How a nanobody meets an acidic strand on a viral ribonuclease H

A single glutamate stands out on this target: it sits on a strand, and in the starting model two arginines of the binder pair with it. The target is ribonuclease H from an unclassified member of the Caudoviricetes, an enzyme family that cuts the RNA strand of RNA–DNA hybrids. The binder is a nanobody. No laboratory measurements enter here; structures and binding effects alike are computed predictions.

Target sequence: MVEIWTDGSSIKYDGKWFGGSGVILQYKGTIKHLSETLPDYTNNMSEIYAMILGLESLKRRCDVTIFTDSKYSLQCVTDWIPKWKRNGWKTAGGSIVKNKELIVRLYDLCQQHNVKFIKVKAHSGIDLNEKVDRLAYEAATKGKEEYEKIYAKQR
Starting nanobody: QVKLQESGGGLVQPGGSLRLSCASSVPNFFNRIVGWYRQAPGKQRELVAGIYGIDNRYYADSVKGRFTISRDDAKNTVFLQMNSLTTEDTAVYYCNAIRFRIDYSVDYWGQGTQVTVSS

Predicted structure:
Amino acid sequence: MVEIWTDGSSIKYDGKWFGGSGVILQYKGTIKHLSETLPDYTNNMSEIYAMILGLESLKRRCDVTIFTDSKYSLQCVTDWIPKWKRNGWKTAGGSIVKNKELIVRLYDLCQQHNVKFIKVKAHSGIDLNEKVDRLAYEAATKGKEEYEKIYAKQR
Amino acid sequence: QVKLQESGGGLVQPGGSLRLSCASSVPNFFNRIVGWYRQAPGKQRELVAGIYGIDNRYYADSVKGRFTISRDDAKNTVFLQMNSLTTEDTAVYYCNAIRFRIDYSVDYWGQGTQVTVSS
Repeated sequence: MVEIWTDGSSIKYDGKWFGGSGVILQYKGTIKHLSETLPDYTNNMSEIYAMILGLESLKRRCDVTIFTDSKYSLQCVTDWIPKWKRNGWKTAGGSIVKNKELIVRLYDLCQQHNVKFIKVKAHSGIDLNEKVDRLAYEAATKGKEEYEKIYAKQR
Repeated sequence: QVKLQESGGGLVQPGGSLRLSCASSVPNFFNRIVGWYRQAPGKQRELVAGIYGIDNRYYADSVKGRFTISRDDAKNTVFLQMNSLTTEDTAVYYCNAIRFRIDYSVDYWGQGTQVTVSS
């Protein structure tokens, strides 16, 4: 059983989004931290990507429990994907589902493993959820700082 | 595991043009921070052009107006169009893709392609 704690964060600055994903994997007393800076990712995109990042780090099919405080991500994997697959990945208004590429990638990874999801309460004092929140925020902040140093001045 | 393949270098006369390409075997590899660096003999490697995320571009002052960086996500390839070349542009050019990760920074570099501008 691999435990994967996930969180996403995003900072809106200068009309742009600066995302970050955080992951903590735990297996038989071993703990691994992952994070990634995500230029242009919104909060919801960063939440989805955190799950992708954790699942992609697995080298073989595993029994996995994913802990998240993201209602959006849980609704994607439990409620929305079956409906979207049937209707060609479109909203009720006929537009292509927002974040389709990430959501399809997450779904495919969930088929490669035995995955269960547990909703955790945001800011509830659970130590690993607080740590993964910091990883995500630090990754988002890194991206904003990099943009400010090099790319903001060239607009 | 990931390999970047650079091409398009060579010998060109001053005022000429070259187009460098950098391809990856891994899809969606160039969607974070990508760039072209160059290193002339006896000098440090310098960032020449870069793309941050979707559309934020950087160009060094020495190449503005002459060089254009672009990306084709369908071909998983990054390009550097180099126009109005001078002898000062002679260098080995490297493509680079950066993903900032807390457990390790992943800096992927190509092997380099020589550009020589000479009469």

Numbering runs sequentially along each chain, so the nanobody numbers do not follow an antibody scheme. The glutamate is the target's E36, paired with the binder's R32 (CDR1) and R99 (CDR3). Nearby, the binder's F100 packs on the target's T37, K142 and E146. CDR2 covers another patch: Y52 packs on the target's F18, P39, Y147 and Y151, Y58 packs on I150, Y151 and Q154, and D55 pairs with K16. Every substitution below is in the nanobody, and each round is judged against the template, the best design so far.

Problem 1. R32 in CDR1 pairs with the target's E36, while S105 in CDR3 has no steady target contact. What do R32A and S105D do together?

Solution. The pair is favored by the calculation and becomes the template. A32 loses the salt bridge to E36 and the packing on L38 and P39, and D105 makes no steady contact yet. R99 still pairs with E36, so R32 was perhaps partly redundant. N28 gains a hydrogen bond to the target's Y49, and N31 gains one to Y41. The round cannot say which substitution helps.

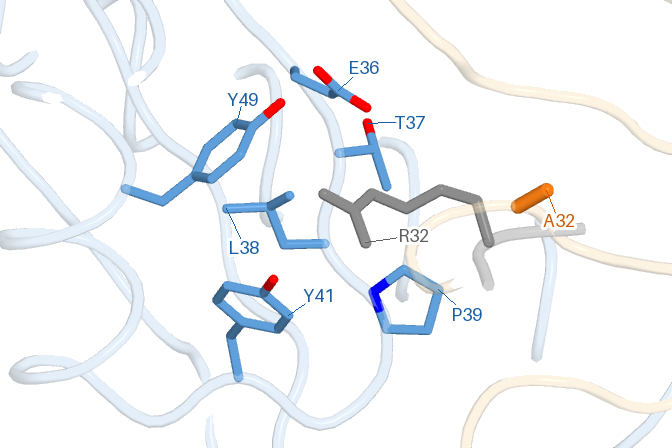
Close-up of R32A, with the old side chain in gray, the new one in orange and the target's E36, T37, L38, P39, Y41 and Y49 in blue. Throughout, dashed lines are the polar contacts of just the one model drawn; the text goes by what most predictions agree on, which may be fewer bonds.

Problem 2. Y58 in CDR2 packs on the target's I150, Y151 and Q154. What follows from Y58V alone?

Solution. Predicted binding is reduced, and the template stays. V58 still packs on Y151 and Q154 but loses I150, and the neighboring Y59 loses its backbone hydrogen bond to Q154. The likely reason is size: valine is smaller than tyrosine and has no aromatic ring to cover this patch.

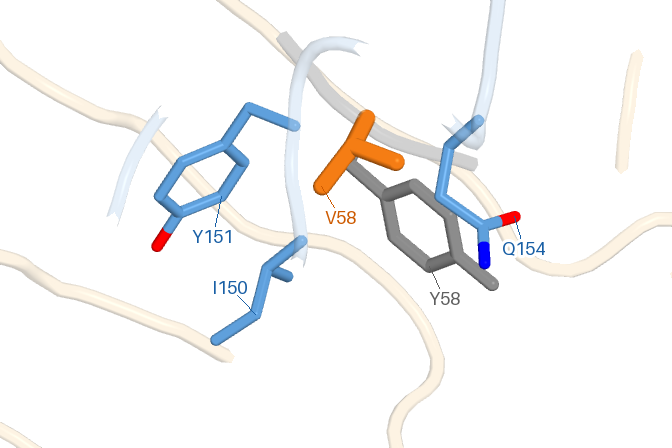
Close-up of Y58V with the target's I150, Y151 and Q154.

Problem 3. Also in CDR2, G53 lies lightly against the target's P39 and D40, and the backbone of Y59 hydrogen-bonds to Q154. How does the template respond to G53S with Y59R?

Solution. The double change is far inferior by the score and is dropped. S53 now packs on D40, but R59 loses the bond to Q154 and keeps only slight contact there, and Y52 no longer packs on G143. The lost contacts probably outweigh the small gain, though the two substitutions cannot be separated.

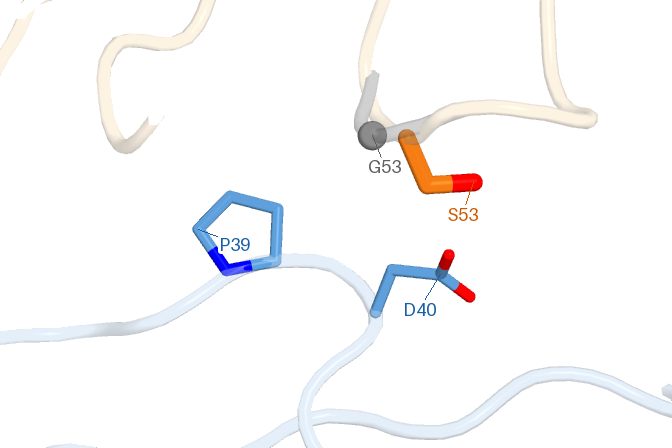
Close-up of G53S with the target's P39 and D40.

Problem 4. N28 and N31 in CDR1 hydrogen-bond to the target, N28 to Y49 and E56, N31 to Y41. Y52 in CDR2 does so too, to the backbone of G143. What is the effect of N28H, N31L and Y52F?

Solution. Predicted binding is essentially unchanged, so the template is kept. H28 and F52 lose those hydrogen bonds. L31 loses its own but packs on E36, L38, Y41 and Y49. Added apolar contact may roughly offset the lost polar contact, with no way to assign shares.

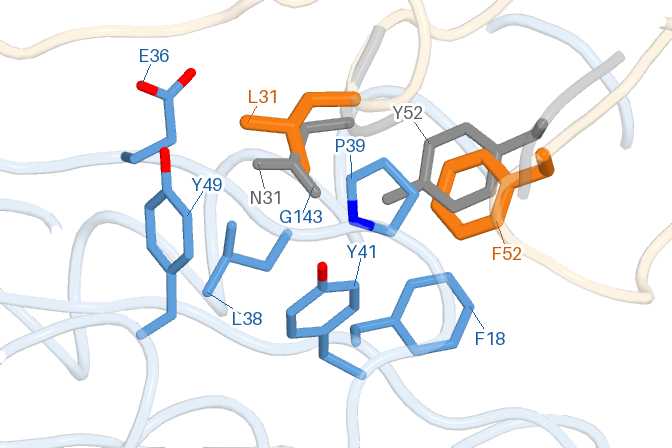
Close-up of Y52F and N31L with the target's F18, E36, L38, P39, Y41, Y49 and G143.

Problem 5. I51 only grazes the target's Y151, Y58 packs on the helix that carries it, and R101 in CDR3 packs on E36. What happens with I51V, Y58F and R101G?

Solution. The trio is disfavored by the calculation and set aside. F58 keeps Y151 but loses I150 and Q154, G101 retains only a trace of contact with E36, and V51 has none that is steady. The binder's D105 does gain a salt bridge with K142. Glycine has no side chain to reach E36, which may contribute, but the blame stays shared.

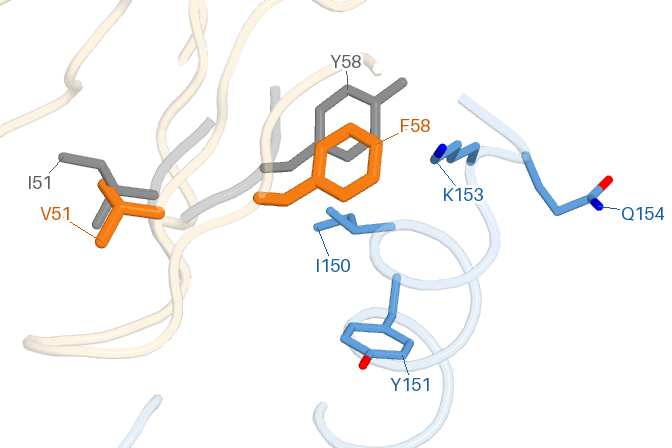
Close-up of Y58F and I51V with the target's I150, Y151, K153 and Q154.

Problem 6. In CDR2, G50 lies near the target's Y151, D55 has no steady contact in the current template, and Y58 packs as before. Do G50D, D55E and Y58R improve on that?

Solution. The predicted effect is strongly negative, and the template stands. Locally the new residues look busy: D50 hydrogen-bonds to Y151, and R58 bonds to the backbone of I150 while still packing on Y151 and Q154. Elsewhere, N31 loses Y41 and Y52 loses its bond to G143. Those losses may matter more, but the contacts do not fully explain so large a drop.

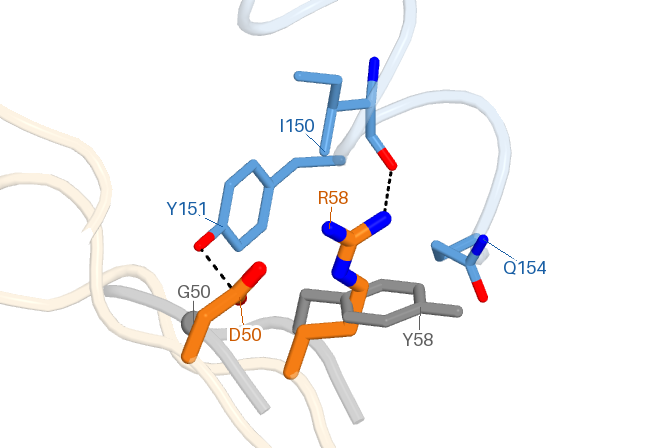
Close-up of Y58R and G50D with the target's I150, Y151 and Q154.

Problem 7. N56 in CDR2 hydrogen-bonds to the target's K16 and packs on K16 and Y147. What does N56D alone change?

Solution. This substitution is superior by the score, and the design carrying it is the new template. D56 keeps the packing and forms salt bridges with K16 and R155, although it also lies close to D40, which has the same charge. The negative charge plausibly suits the two basic residues more than it suffers from D40.

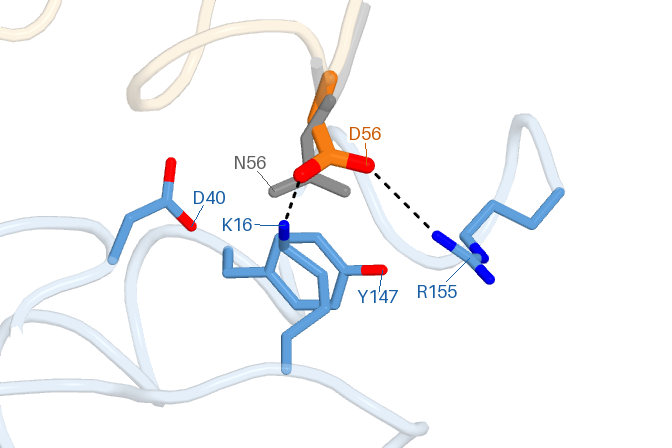
Close-up of N56D with the target's K16, D40, Y147 and R155.

Problem 8. R57, next along CDR2, has only slight contact with the target's Y151 and Q154. What does R57P do?

Solution. It is expected to reduce affinity, and it is not kept. P57 has no steady contact, and losses appear at other positions: I33 from Y151, D56 from Y147 and D103 from L34. Proline restricts the backbone, so a disturbed loop is a reasonable inference.

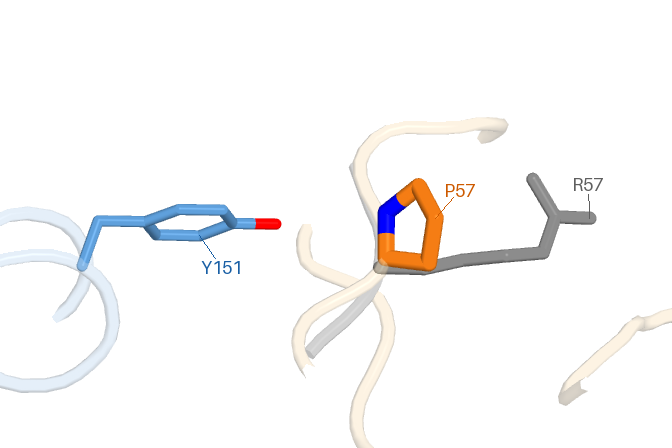
Close-up of R57P with the target's Y151.

Problem 9. In CDR3, R99 pairs with the target's E36, and F100 packs on T37, K142 and E146. What is the result of R99K with F100A?

Solution. Predicted binding is greatly reduced, and the template does not change. Yet K99 keeps the salt bridge, and A100 still touches the same three residues and bonds to T37 through its backbone. Alanine offers far less apolar surface than phenylalanine, which may be part of the cost; the contact list alone does not show it.

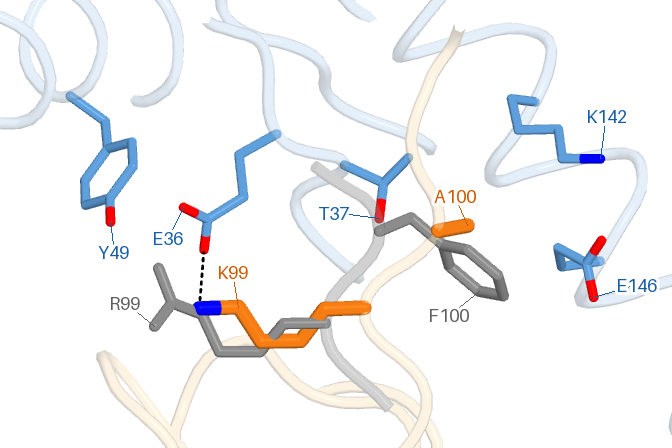
Close-up of F100A and R99K with the target's E36, T37, Y49, K142 and E146.

Problem 10. R101 in CDR3 now forms a salt bridge with the target's E36, while R57 remains at the edge. How do R57W and R101L fare?

Solution. They are far inferior by the score, so neither is carried forward. W57 gains packing on Y147 and I150. L101 still packs on E36 but, being uncharged, cannot keep the salt bridge, a likely though unisolated cost.

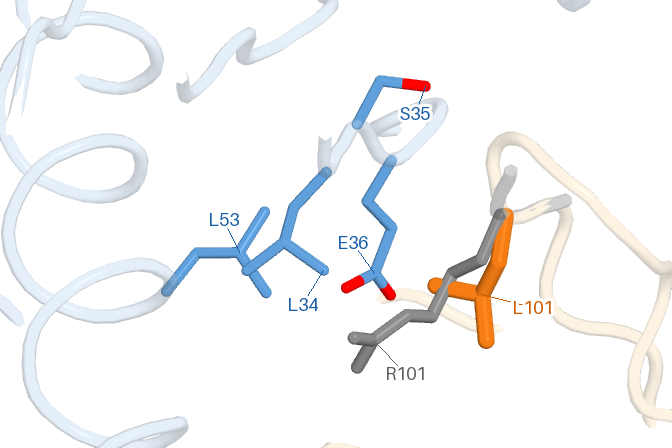
Close-up of R101L with the target's L34, S35, E36 and L53.

Problem 11. What if the same arginine becomes histidine and G50 gains a side chain, as G50V and R101H?

Solution. The pair is strongly disfavored by the calculation, and the template is retained. The model does not settle on a trustworthy placement for this variant, so there are no new contacts to compare with the old salt bridge to E36, and the cause stays open.

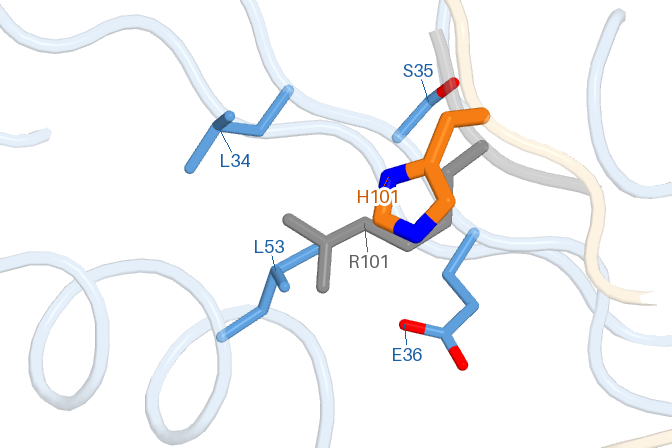
Close-up of R101H with the target's L34, S35, E36 and L53.

Problem 12. Three contact residues change at once: Y52L in CDR2, with R99K and F100L in CDR3. What is the outcome?

Solution. The predicted effect is sharply negative, and the template holds. In it, Y52 packs on the target's F18, P39, G143, Y147 and Y151 and bonds to the backbone of G143. Leucine lacks both the ring and the hydroxyl, a plausible loss. The variant's pose is again unreliable, however, and the three changes cannot be told apart.

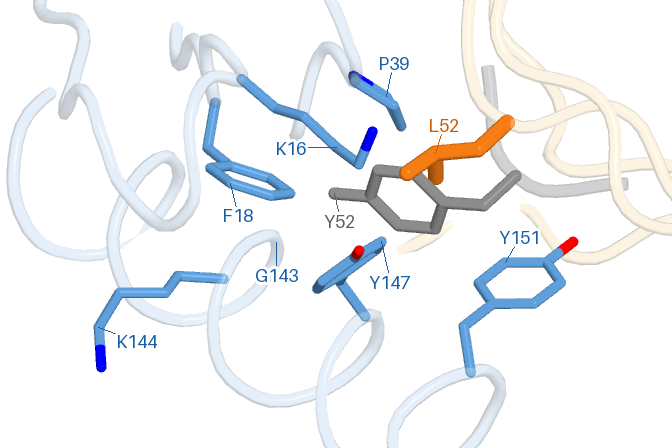
Close-up of Y52L with the target's K16, F18, P39, G143, K144, Y147 and Y151.

Problem 13. Lysine keeps the positive charge of arginine. What happens when R101K is combined with G50Q?

Solution. The combination is expected to reduce affinity by a wide margin and is rejected. Retained charge at position 101 does not rescue this pair. With no dependable pose, the contacts cannot say whether position 50, position 101 or both are at fault.

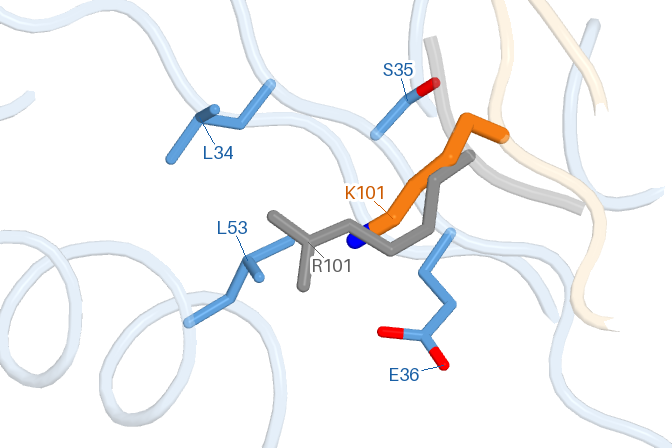
Close-up of R101K, the variant laid onto the earlier design's pose, with the target's L34, S35, E36 and L53.

Problem 14. N28 in CDR1 hydrogen-bonds to the target's Y49 and E56. What do N28D and R57N do?

Solution. Predicted binding is much reduced, and the template stays. D28 gains a salt bridge with the target's R105 but lies close to E56, so repulsion between like charges is a fair suspicion. D56 also loses its salt bridges with K16 and R155, and N57 makes no steady contact.

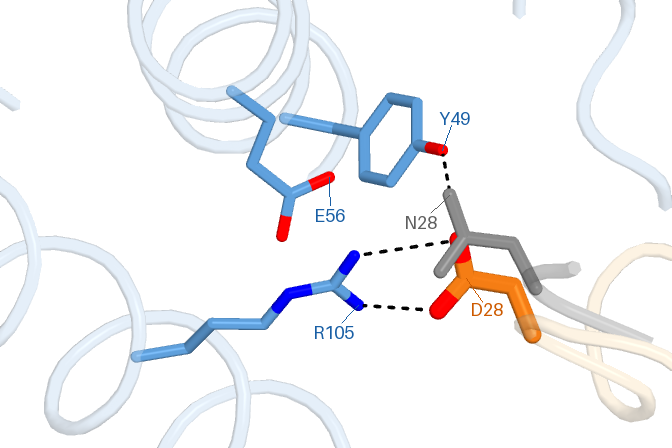
Close-up of N28D with the target's Y49, E56 and R105.

Problem 15. N31 in CDR1 hydrogen-bonds to the target's E36, Y41 and Y49 and packs on L38 and Y41. What does N31Q, longer by one carbon, do on its own?

Solution. It is far inferior by the score and goes no further. Q31 keeps Y49 but loses E36, L38 and Y41, and N28 loses its bonds to Y49 and E56. The amide group is unchanged, so the extra length is the probable problem.

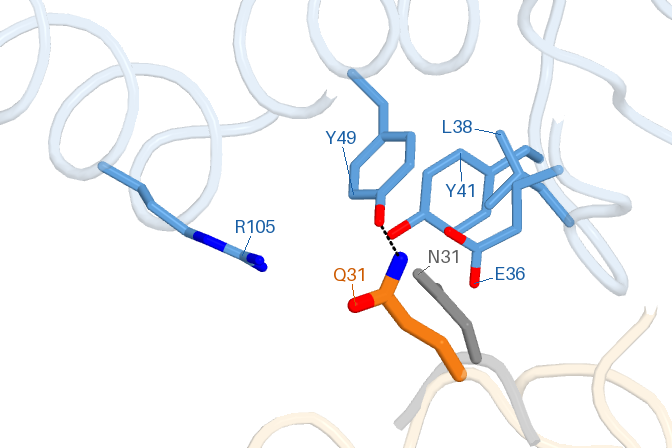
Close-up of N31Q with the target's E36, L38, Y41, Y49 and R105.

Problem 16. I51 touches the target's Y151 lightly, D56 pairs with K16 and R155, and F100 packs on T37, K142 and E146. What do I51L, D56S and F100L do together?

Solution. The trio is favored by the calculation and becomes the template. L100 keeps every listed contact of F100, including the backbone pairing with T37. S56 gives up two salt bridges but hydrogen-bonds to K16, still packs on Y147 and no longer sets a negative charge near D40. That relief may help, though credit belongs to the set.

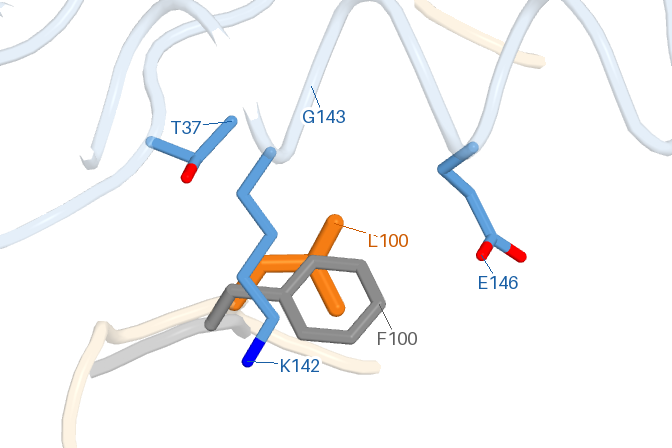
Close-up of F100L with the target's T37, K142, G143 and E146.

Problem 17. I33 in CDR1 lightly touches the target's P39, E146 and Y151, G53 lies near P39 and D40, and I54 bonds to D40 through its backbone. What is the effect of I33A, G53A and I54V?

Solution. The predicted effect is strongly negative, and the template remains. V54 keeps its backbone bond and A53 gains packing on P39 and D40, but A33 retains only slight contact with Y151. Lost apolar bulk at position 33 is one possible cause, not an isolated one.

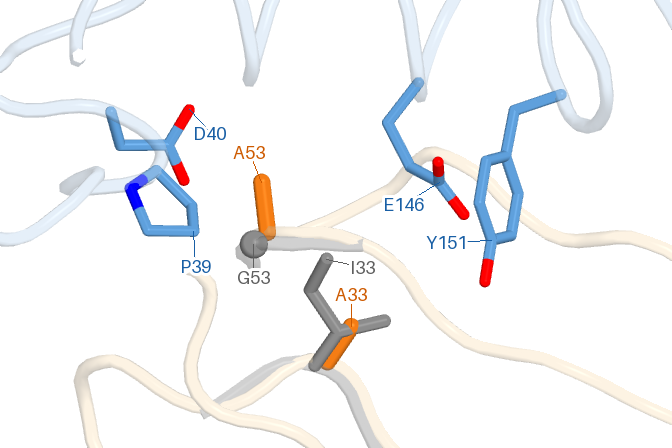
Close-up of G53A and I33A with the target's P39, D40, E146 and Y151.

The best design is therefore the template from Problem 16. It differs from the start by R32A, I51L, N56S, F100L and S105D, and its predicted binding is far better than the start's.

Final nanobody: QVKLQESGGGLVQPGGSLRLSCASSVPNFFNAIVGWYRQAPGKQRELVAGLYGIDSRYYADSVKGRFTISRDDAKNTVFLQMNSLTTEDTAVYYCNAIRLRIDYDVDYWGQGTQVTVSS

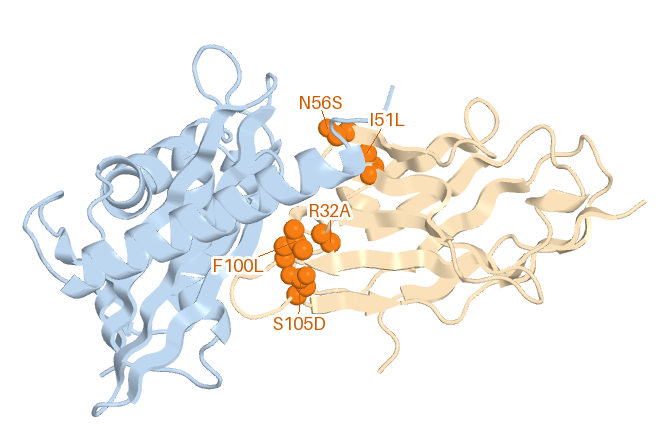
The whole final complex, with the target in pale blue, the binder in pale orange and the side chains that differ from the start as orange spheres.

What does this target want from a binder? The predictions favor a basic residue for E36: R99 and R101 both pair with it in the final model. Every replacement of R101 scores worse, and so does every round with R99K, but always alongside other changes. Position 100 wants an apolar side chain against T37, K142 and E146. Leucine serves in the final set, while alanine appears only in a poor round.

On the helix bearing Y147, I150 and Y151, aromatic rings are the safer choice. Y58V is worse on its own, and the rounds with phenylalanine or arginine there also lose. At position 52, phenylalanine appears in a neutral round and leucine in a poor one. Near K16, a small polar or acidic residue at position 56 works: aspartate beats asparagine alone, and serine belongs to the final set. D55 also pairs with K16 there, and D105 pairs with K142.

In CDR1, N31 fits between L38, Y41 and Y49, and lengthening it to glutamine is costly. N28 is best kept free of negative charge, given E56 nearby. Proline at position 57 is disfavored. Side chains added at G50 or G53 appear only in far worse rounds, always with other changes, so caution there is sensible but not proven.